Reading the mutations of a nanobody against a response regulatory domain

The target is a response regulatory domain-containing protein from Bacteroidota: MTKLFKFFLAICLIKKKIEMNIINNKLDKIDKTILIVDDNPDYLKEMEEVVGSFGFKTIIANGQKKAEEILEHTKPDLAIYDLVMEKDDSGFILSYRTKKKYPNLPIIMISAVTSKRGMTFSLDTKLEKQWIKADVFLPKGIRYDQLHREIEKLLKM

The starting binder is a nanobody of 119 residues: QVQLVESGGGLVQAGGSLRLSCAASGITSSINNMGWYRQAPGKERELVAGIILIDGDLYYADSVKGRFTISRDNAKNTVYLQMNSLKPEDTAVYYCAAIGLSRDFLRYWGQGTQVTVSS

This is the structural model for those sequences.
Amino acid sequence: MTKLFKFFLAICLIKKKIEMNIINNKLDKIDKTILIVDDNPDYLKEMEEVVGSFGFKTIIANGQKKAEEILEHTKPDLAIYDLVMEKDDSGFILSYRTKKKYPNLPIIMISAVTSKRGMTFSLDTKLEKQWIKADVFLPKGIRYDQLHREIEKLLKM
Amino acid sequence: QVQLVESGGGLVQAGGSLRLSCAASGITSSINNMGWYRQAPGKERELVAGIILIDGDLYYADSVKGRFTISRDNAKNTVYLQMNSLKPEDTAVYYCAAIGLSRDFLRYWGQGTQVTVSS
Repeated sequence: MTKLFKFFLAICLIKKKIEMNIINNKLDKIDKTILIVDDNPDYLKEMEEVVGSFGFKTIIANGQKKAEEILEHTKPDLAIYDLVMEKDDSGFILSYRTKKKYPNLPIIMISAVTSKRGMTFSLDTKLEKQWIKADVFLPKGIRYDQLHREIEKLLKM
Repeated sequence: QVQLVESGGGLVQAGGSLRLSCAASGITSSINNMGWYRQAPGKERELVAGIILIDGDLYYADSVKGRFTISRDNAKNTVYLQMNSLKPEDTAVYYCAAIGLSRDFLRYWGQGTQVTVSS
């Protein structure tokens, strides 16, 4: 009787500790902020809703200029940039300048220029690594569960 | 399209100098980054020097720091590689490369120019 009671009590304490760890993990996700930059307002709203549904706080910017203003006073935990915004090179310039200010800030570049042309958006060549500062390139058609995993990977969650 | 034409290669004695040029022509408004690669026989192609045209930031491989200088002529869309204190191990085909920053993420290569450094 006493041994059996102590056993059930230990199981309850272990179960309570597991539940507390789950709550703490969810709070850690909520405390991460994702900067999302795109000049398309419909896409920007969709991405805000999707990334928010992952449990992250979001900051949105409708272009390179607004994003640079935000970065003067705010360091997000991760950034998601559209490649083409005000200019065809806006995403590259923004990524380059972001890394000069915050060398360790993870950057996801999203582009419509993807598998249609047989191009790979891998940063596995020396040329891309020296000249292009985005950590990951993703197609705009990526599944949102895959986007979620890429964000968590870069945030080391 | 973008075309890259290298020039200035040749034979030089160890300790000598050469200046390579890379002229870009065609639709060059899409080029934001240019650099030089080299490939010796039986070896992999390596990045030697690069320039980010928008900010002017420079890159050099450790093996060439202090000996090679990359520069540009903004008016001519031309990039130069000044190679000083040349060594036999600098012997390679040197390639100009450029990256386009349009909706098409494109990389362009020149035909290459031979550099031979005699001991």

The site of interest on the target includes helical residues Phe92, Ile93, Tyr96, Arg97, Lys100, Leu127, Glu128, Gln130 and Trp131, strand residue Phe137, and loop residues Leu83, Asp88, Asp89 and Ile132. Numbering runs sequentially along each chain, not by an antibody scheme.

Every structure and binding outcome here is a computed prediction, not a measurement. Each step makes a mutation in the best binder so far, called the reference. At first this is the starting design, which has no reliably modelled position on the target.

Is predicted binding impaired by mutating aspartate 57 to threonine, in the binder's CDR2 loop? Yes, it is impaired. The mutation replaces a negative charge with a small neutral side chain, but neither version docks convincingly, so no contact can account for the loss.

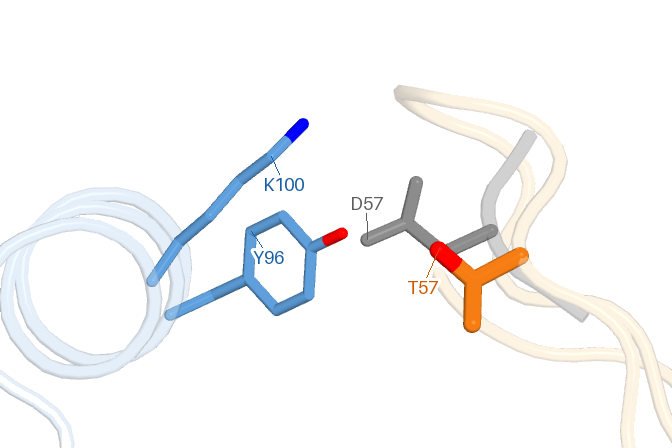
Aspartate 57 to threonine near target Tyr96 and Lys100, with the old side chain gray, the new one orange and target residues blue. Only one of the repeated predictions is pictured each time, with dashes for its possible hydrogen bonds; the discussion ignores those that don't recur across predictions.

Does changing phenylalanine 105 to arginine, in CDR3, make the modelled binding tighter or looser? Looser, unfortunately. An aromatic ring gives way to a flexible, charged chain. The position may prefer something hydrophobic, though both poses are too uncertain to show it.

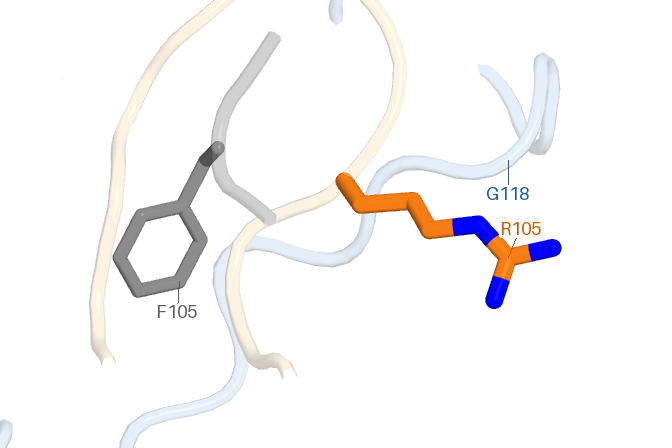
Phenylalanine 105 to arginine near target Gly118, with the old binder laid onto the new pose.

Does the leucine 101 to arginine variant, also in CDR3, hold the target more tightly? Seemingly not; its predicted grip loosens. Arginine is longer than leucine and costly to bury, but without a dependable pose that explanation is a guess.

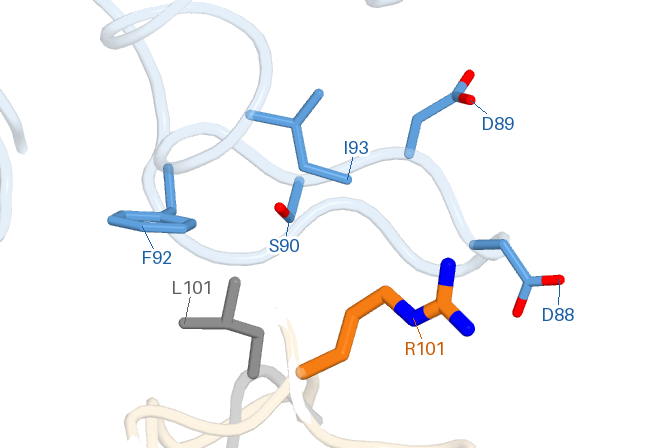
Leucine 101 to arginine near target Asp88, Asp89, Phe92 and Ile93.

Does mutating aspartate 57 to methionine reduce the binder's hold? Yes, the computed hold is reduced. A long hydrophobic side chain, like threonine, fails to match aspartate here, and again there are no trustworthy contacts to compare.

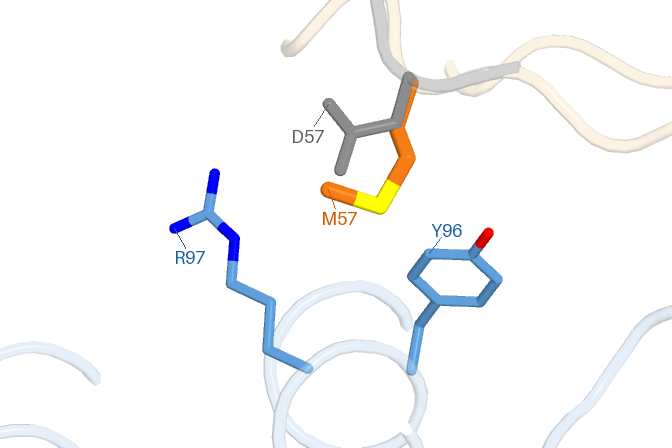
Aspartate 57 to methionine near target Tyr96 and Arg97, with the old binder laid onto the new pose.

With leucine 106 changed to isoleucine in CDR3, does predicted binding drop? Yes, it drops. The side chains are isomers, with isoleucine branching closer to the backbone. The docking stays unresolved and cannot tell us why that matters.

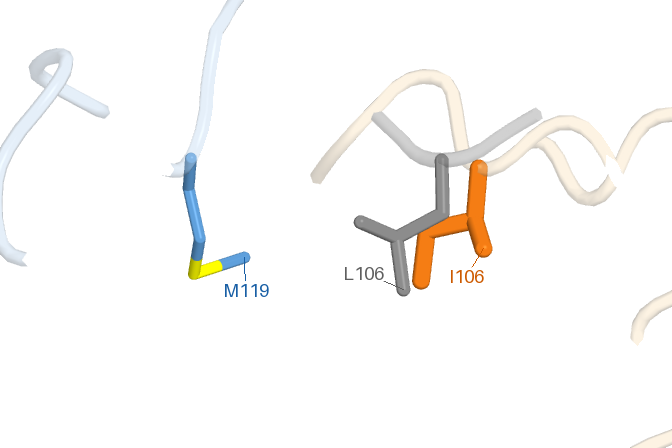
Leucine 106 to isoleucine near target Met119.

Does aspartate 57 to lysine render the binder less effective? No, it is predicted to be about equally effective, and the reference stays. Neither pose is reliable. Since reversing the charge is tolerated, the losses with threonine and methionine cannot simply reflect a need for negative charge.

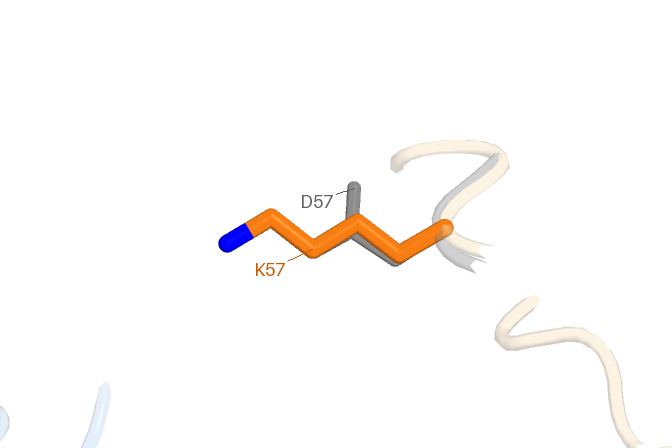
Aspartate 57 to lysine, with the old binder laid onto the new pose and no target residue close enough to draw.

Is binding impaired by glycine 50 to phenylalanine, in CDR2? In the model, yes. A large ring appears where there was no side chain. Crowding is plausible, but neither version settles on the target clearly enough to confirm it.

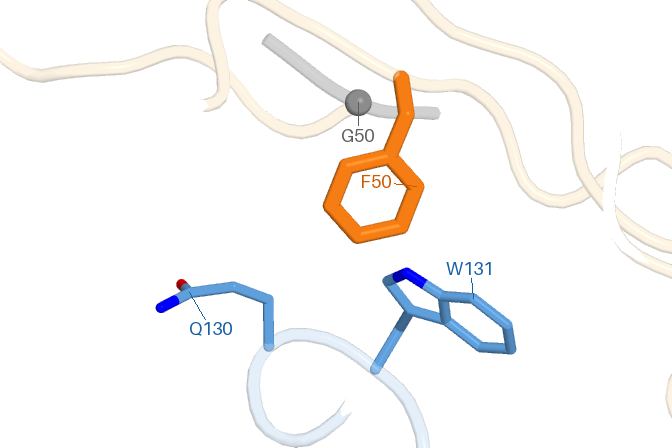
Glycine 50 to phenylalanine near target Gln130 and Trp131.

Does the phenylalanine 105 to isoleucine variant bind more tightly or more loosely than the reference? More tightly, the prediction says, and it becomes the new reference. A credible pose emerges, with Ile105 resting against target Phe121 and Ile132. Considering all three residues tried here, this nonpolar patch seems to suit a compact hydrophobic side chain better than a ring or a charge.

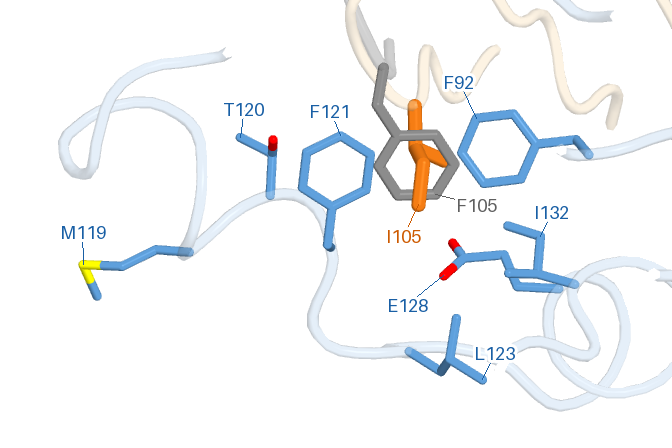
Phenylalanine 105 to isoleucine among target residues including Phe92, Phe121 and Ile132.

Does isoleucine 54 to valine, in CDR2, give a tighter hold? Seemingly not; the modelled grip stays similar, and Ile54 is kept. Isoleucine touches target Ile93 and Trp131, while the shorter valine reaches only Trp131. Elsewhere, binder Arg103 gains a salt bridge to target Asp88, which may offset the lost packing.

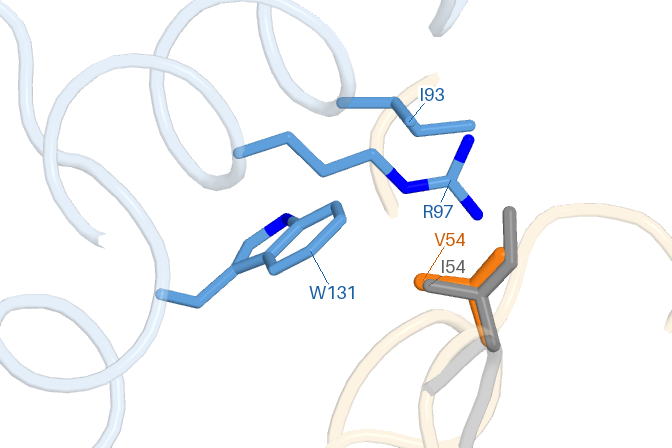
Isoleucine 54 to valine near target Ile93, Arg97 and Trp131.

Does arginine 107 to proline, in CDR3, reduce how well the binder holds on? Yes, the predicted hold is reduced. In the reference, Arg107 hydrogen-bonds to the backbone of target Thr120 and Ser122, forms salt bridges with Asp124 and Glu128, and lies against Glu128. With proline, the pose becomes uncertain. Proline cannot supply those polar bonds and also restricts the backbone, so either effect could contribute.

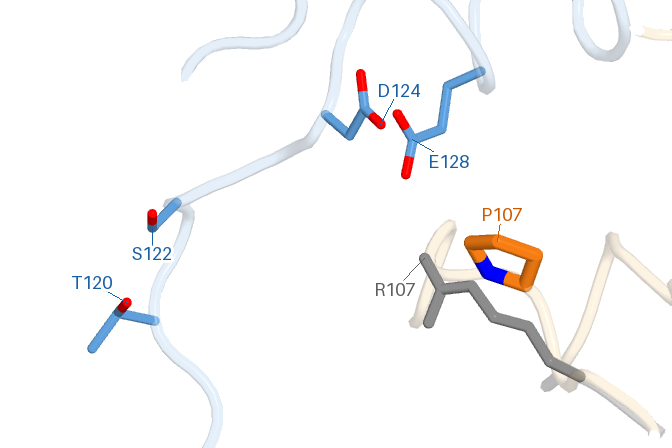
Arginine 107 to proline near target Thr120, Ser122, Asp124 and Glu128.

When asparagine 33 is changed to tyrosine in CDR1, does binding drop? Yes, the computed binding drops. Asn33 hydrogen-bonds to the backbone of target Leu127 and nestles against Leu127 and Trp131. The variant has no dependable pose, perhaps because the ring is too bulky for the space the small amide fills.

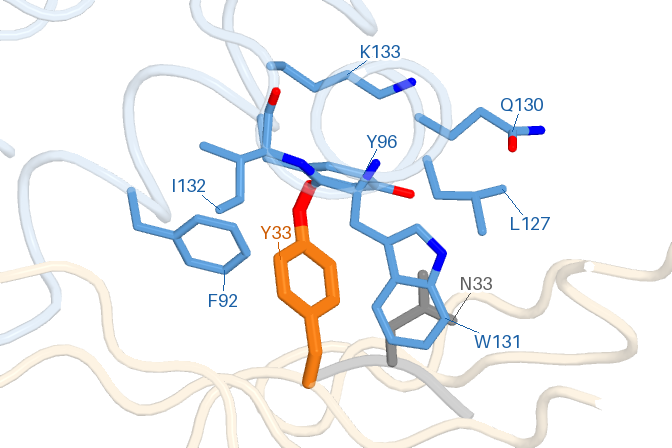
Asparagine 33 to tyrosine among target residues including Tyr96, Leu127 and Trp131.

Does glycine 50 to phenylalanine, now in the binder carrying Ile105, make it less effective? Yes, it is predicted to be less effective. Gly50 only grazes target Leu127, and with phenylalanine the docking loses its certainty. Losses in both backgrounds suggest that this position has little room for a ring.

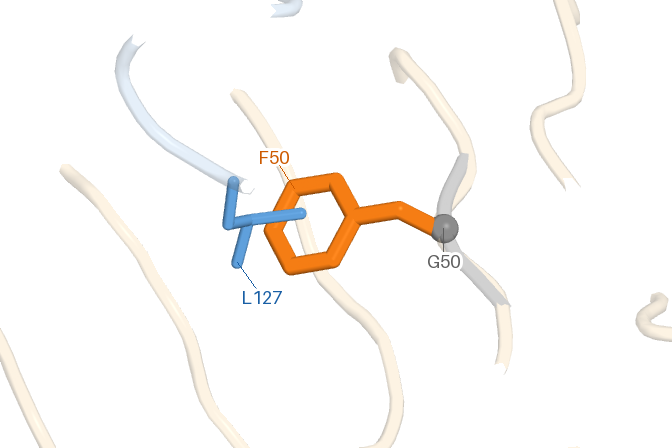
Glycine 50 to phenylalanine near target Leu127, with the variant laid onto the earlier design's pose.

Is predicted binding impaired by isoleucine 54 to phenylalanine? Not at all; it is enhanced, and this variant becomes the reference. The side chain keeps its contact with target Ile93 and exchanges Trp131 for Tyr96. Binder Ile99 now meets Trp131, and binder Arg103 meets target Val113. The ring probably helps by reaching an aromatic neighbour that neither isoleucine nor valine touches.

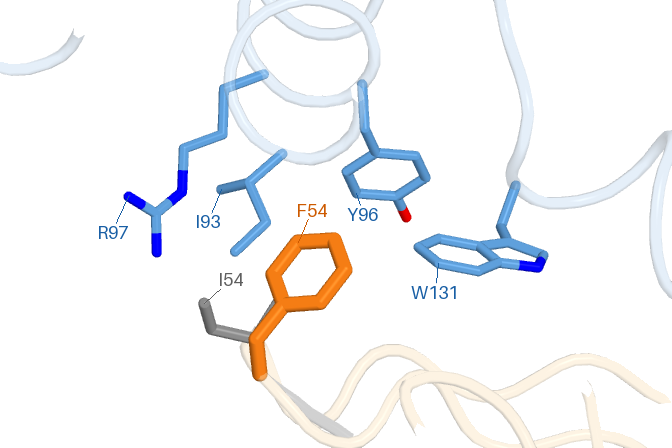
Isoleucine 54 to phenylalanine near target Ile93, Tyr96, Arg97 and Trp131.

Does leucine 101 to valine make the modelled binding tighter or looser? Far tighter, and the mutation is carried forward. Leu101 contacts target Phe92 and Ile132, whereas Val101 sits against Leu83, Asp89 and Phe92 in a shifted pose. Binder Asn32 gains contact with Phe92, and framework Tyr37 gains a hydrogen bond to Trp131. Framework Leu47 moves from target Lys126 and Leu127 to Gln130, while binder Ile99 leaves Leu127. The smaller side chain may let the whole binder settle into a better fit.

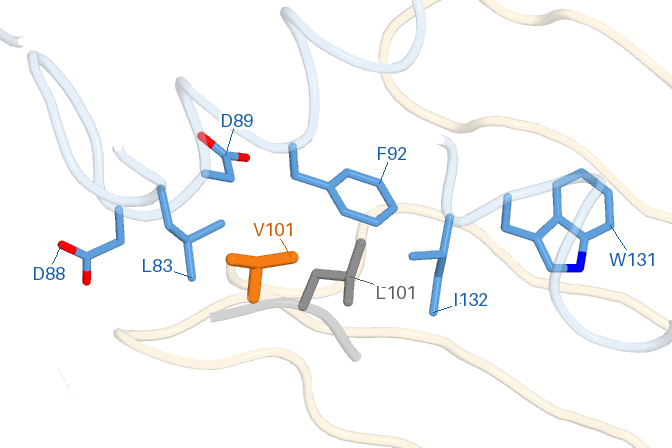
Leucine 101 to valine among target residues including Leu83, Asp89, Phe92 and Ile132.

Does the valine 101 to isoleucine variant hold on more tightly? Seemingly not; its predicted grip loosens, so valine stays. Isoleucine keeps target Asp89 and Phe92 but trades Leu83 for Trp131, and the pose moves again. Binder Asn32 switches from Phe92 to Trp131, and Asn33 gains packing and a backbone hydrogen bond with target Leu127. However, binder Tyr37 loses its hydrogen bond to Trp131, and Leu47 loses contact with that ring. Size is the likely issue, since leucine and arginine are also larger than valine.

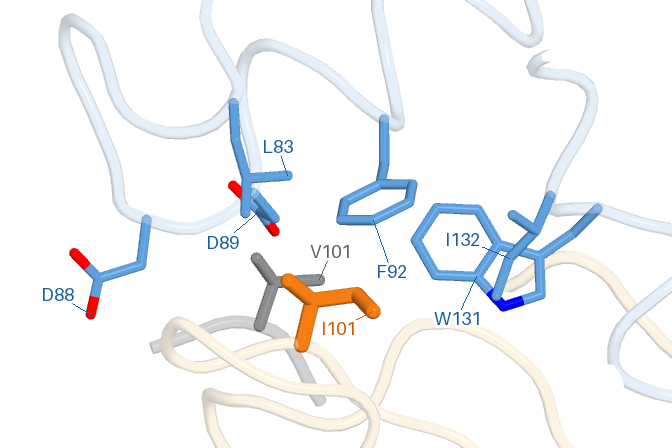
Valine 101 to isoleucine among target residues including Leu83, Asp89, Phe92 and Trp131.

The best design combines phenylalanine 105 to isoleucine, isoleucine 54 to phenylalanine and leucine 101 to valine. It has a confidently modelled interface and is predicted to bind far better than the start.

Its sequence is: QVQLVESGGGLVQAGGSLRLSCAASGITSSINNMGWYRQAPGKERELVAGIILFDGDLYYADSVKGRFTISRDNAKNTVYLQMNSLKPEDTAVYYCAAIGVSRDILRYWGQGTQVTVSS

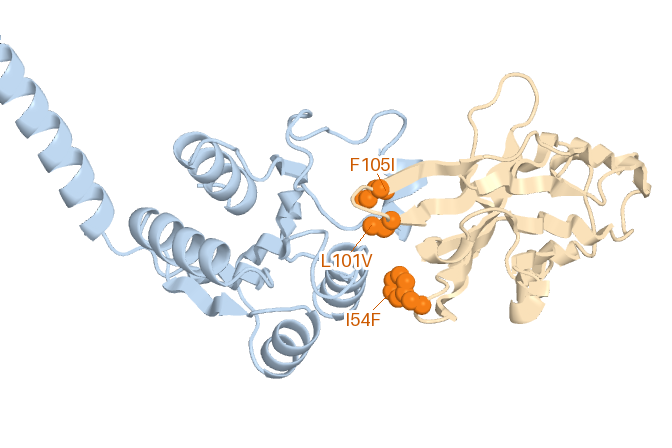
The final complex, with the target pale blue, the binder pale orange and the side chains that differ from the start as orange spheres.

For this target, the predictions favor carefully sized hydrophobic side chains around its Phe92. That means a small valine at binder position 101 beside target Leu83, a compact isoleucine at 105 against Ile132 and Phe137, and an aromatic ring at 54 against Ile93 and Tyr96. Target Trp131 is a second hub, surrounded by binder Asn33, Tyr37, Leu47, Ile52, Tyr59 and Ile99.

Polar contacts complete the modelled interface. Binder Arg107 pairs with target Glu128, Asn32 hydrogen-bonds to Asp89, Asp55 pairs with Arg97 and Lys100, and Asp57 bonds to Tyr96 and Lys100. The need for those acidic side chains is unproven, since Asp55 is never varied and lysine is tolerated at 57 before a pose emerges.

The predictions argue against bulky rings at binder positions 33 and 50, proline at 107, arginine at 105, and side chains larger than valine at 101. With less structural support, they also disfavor threonine or methionine at 57 and isoleucine at 106.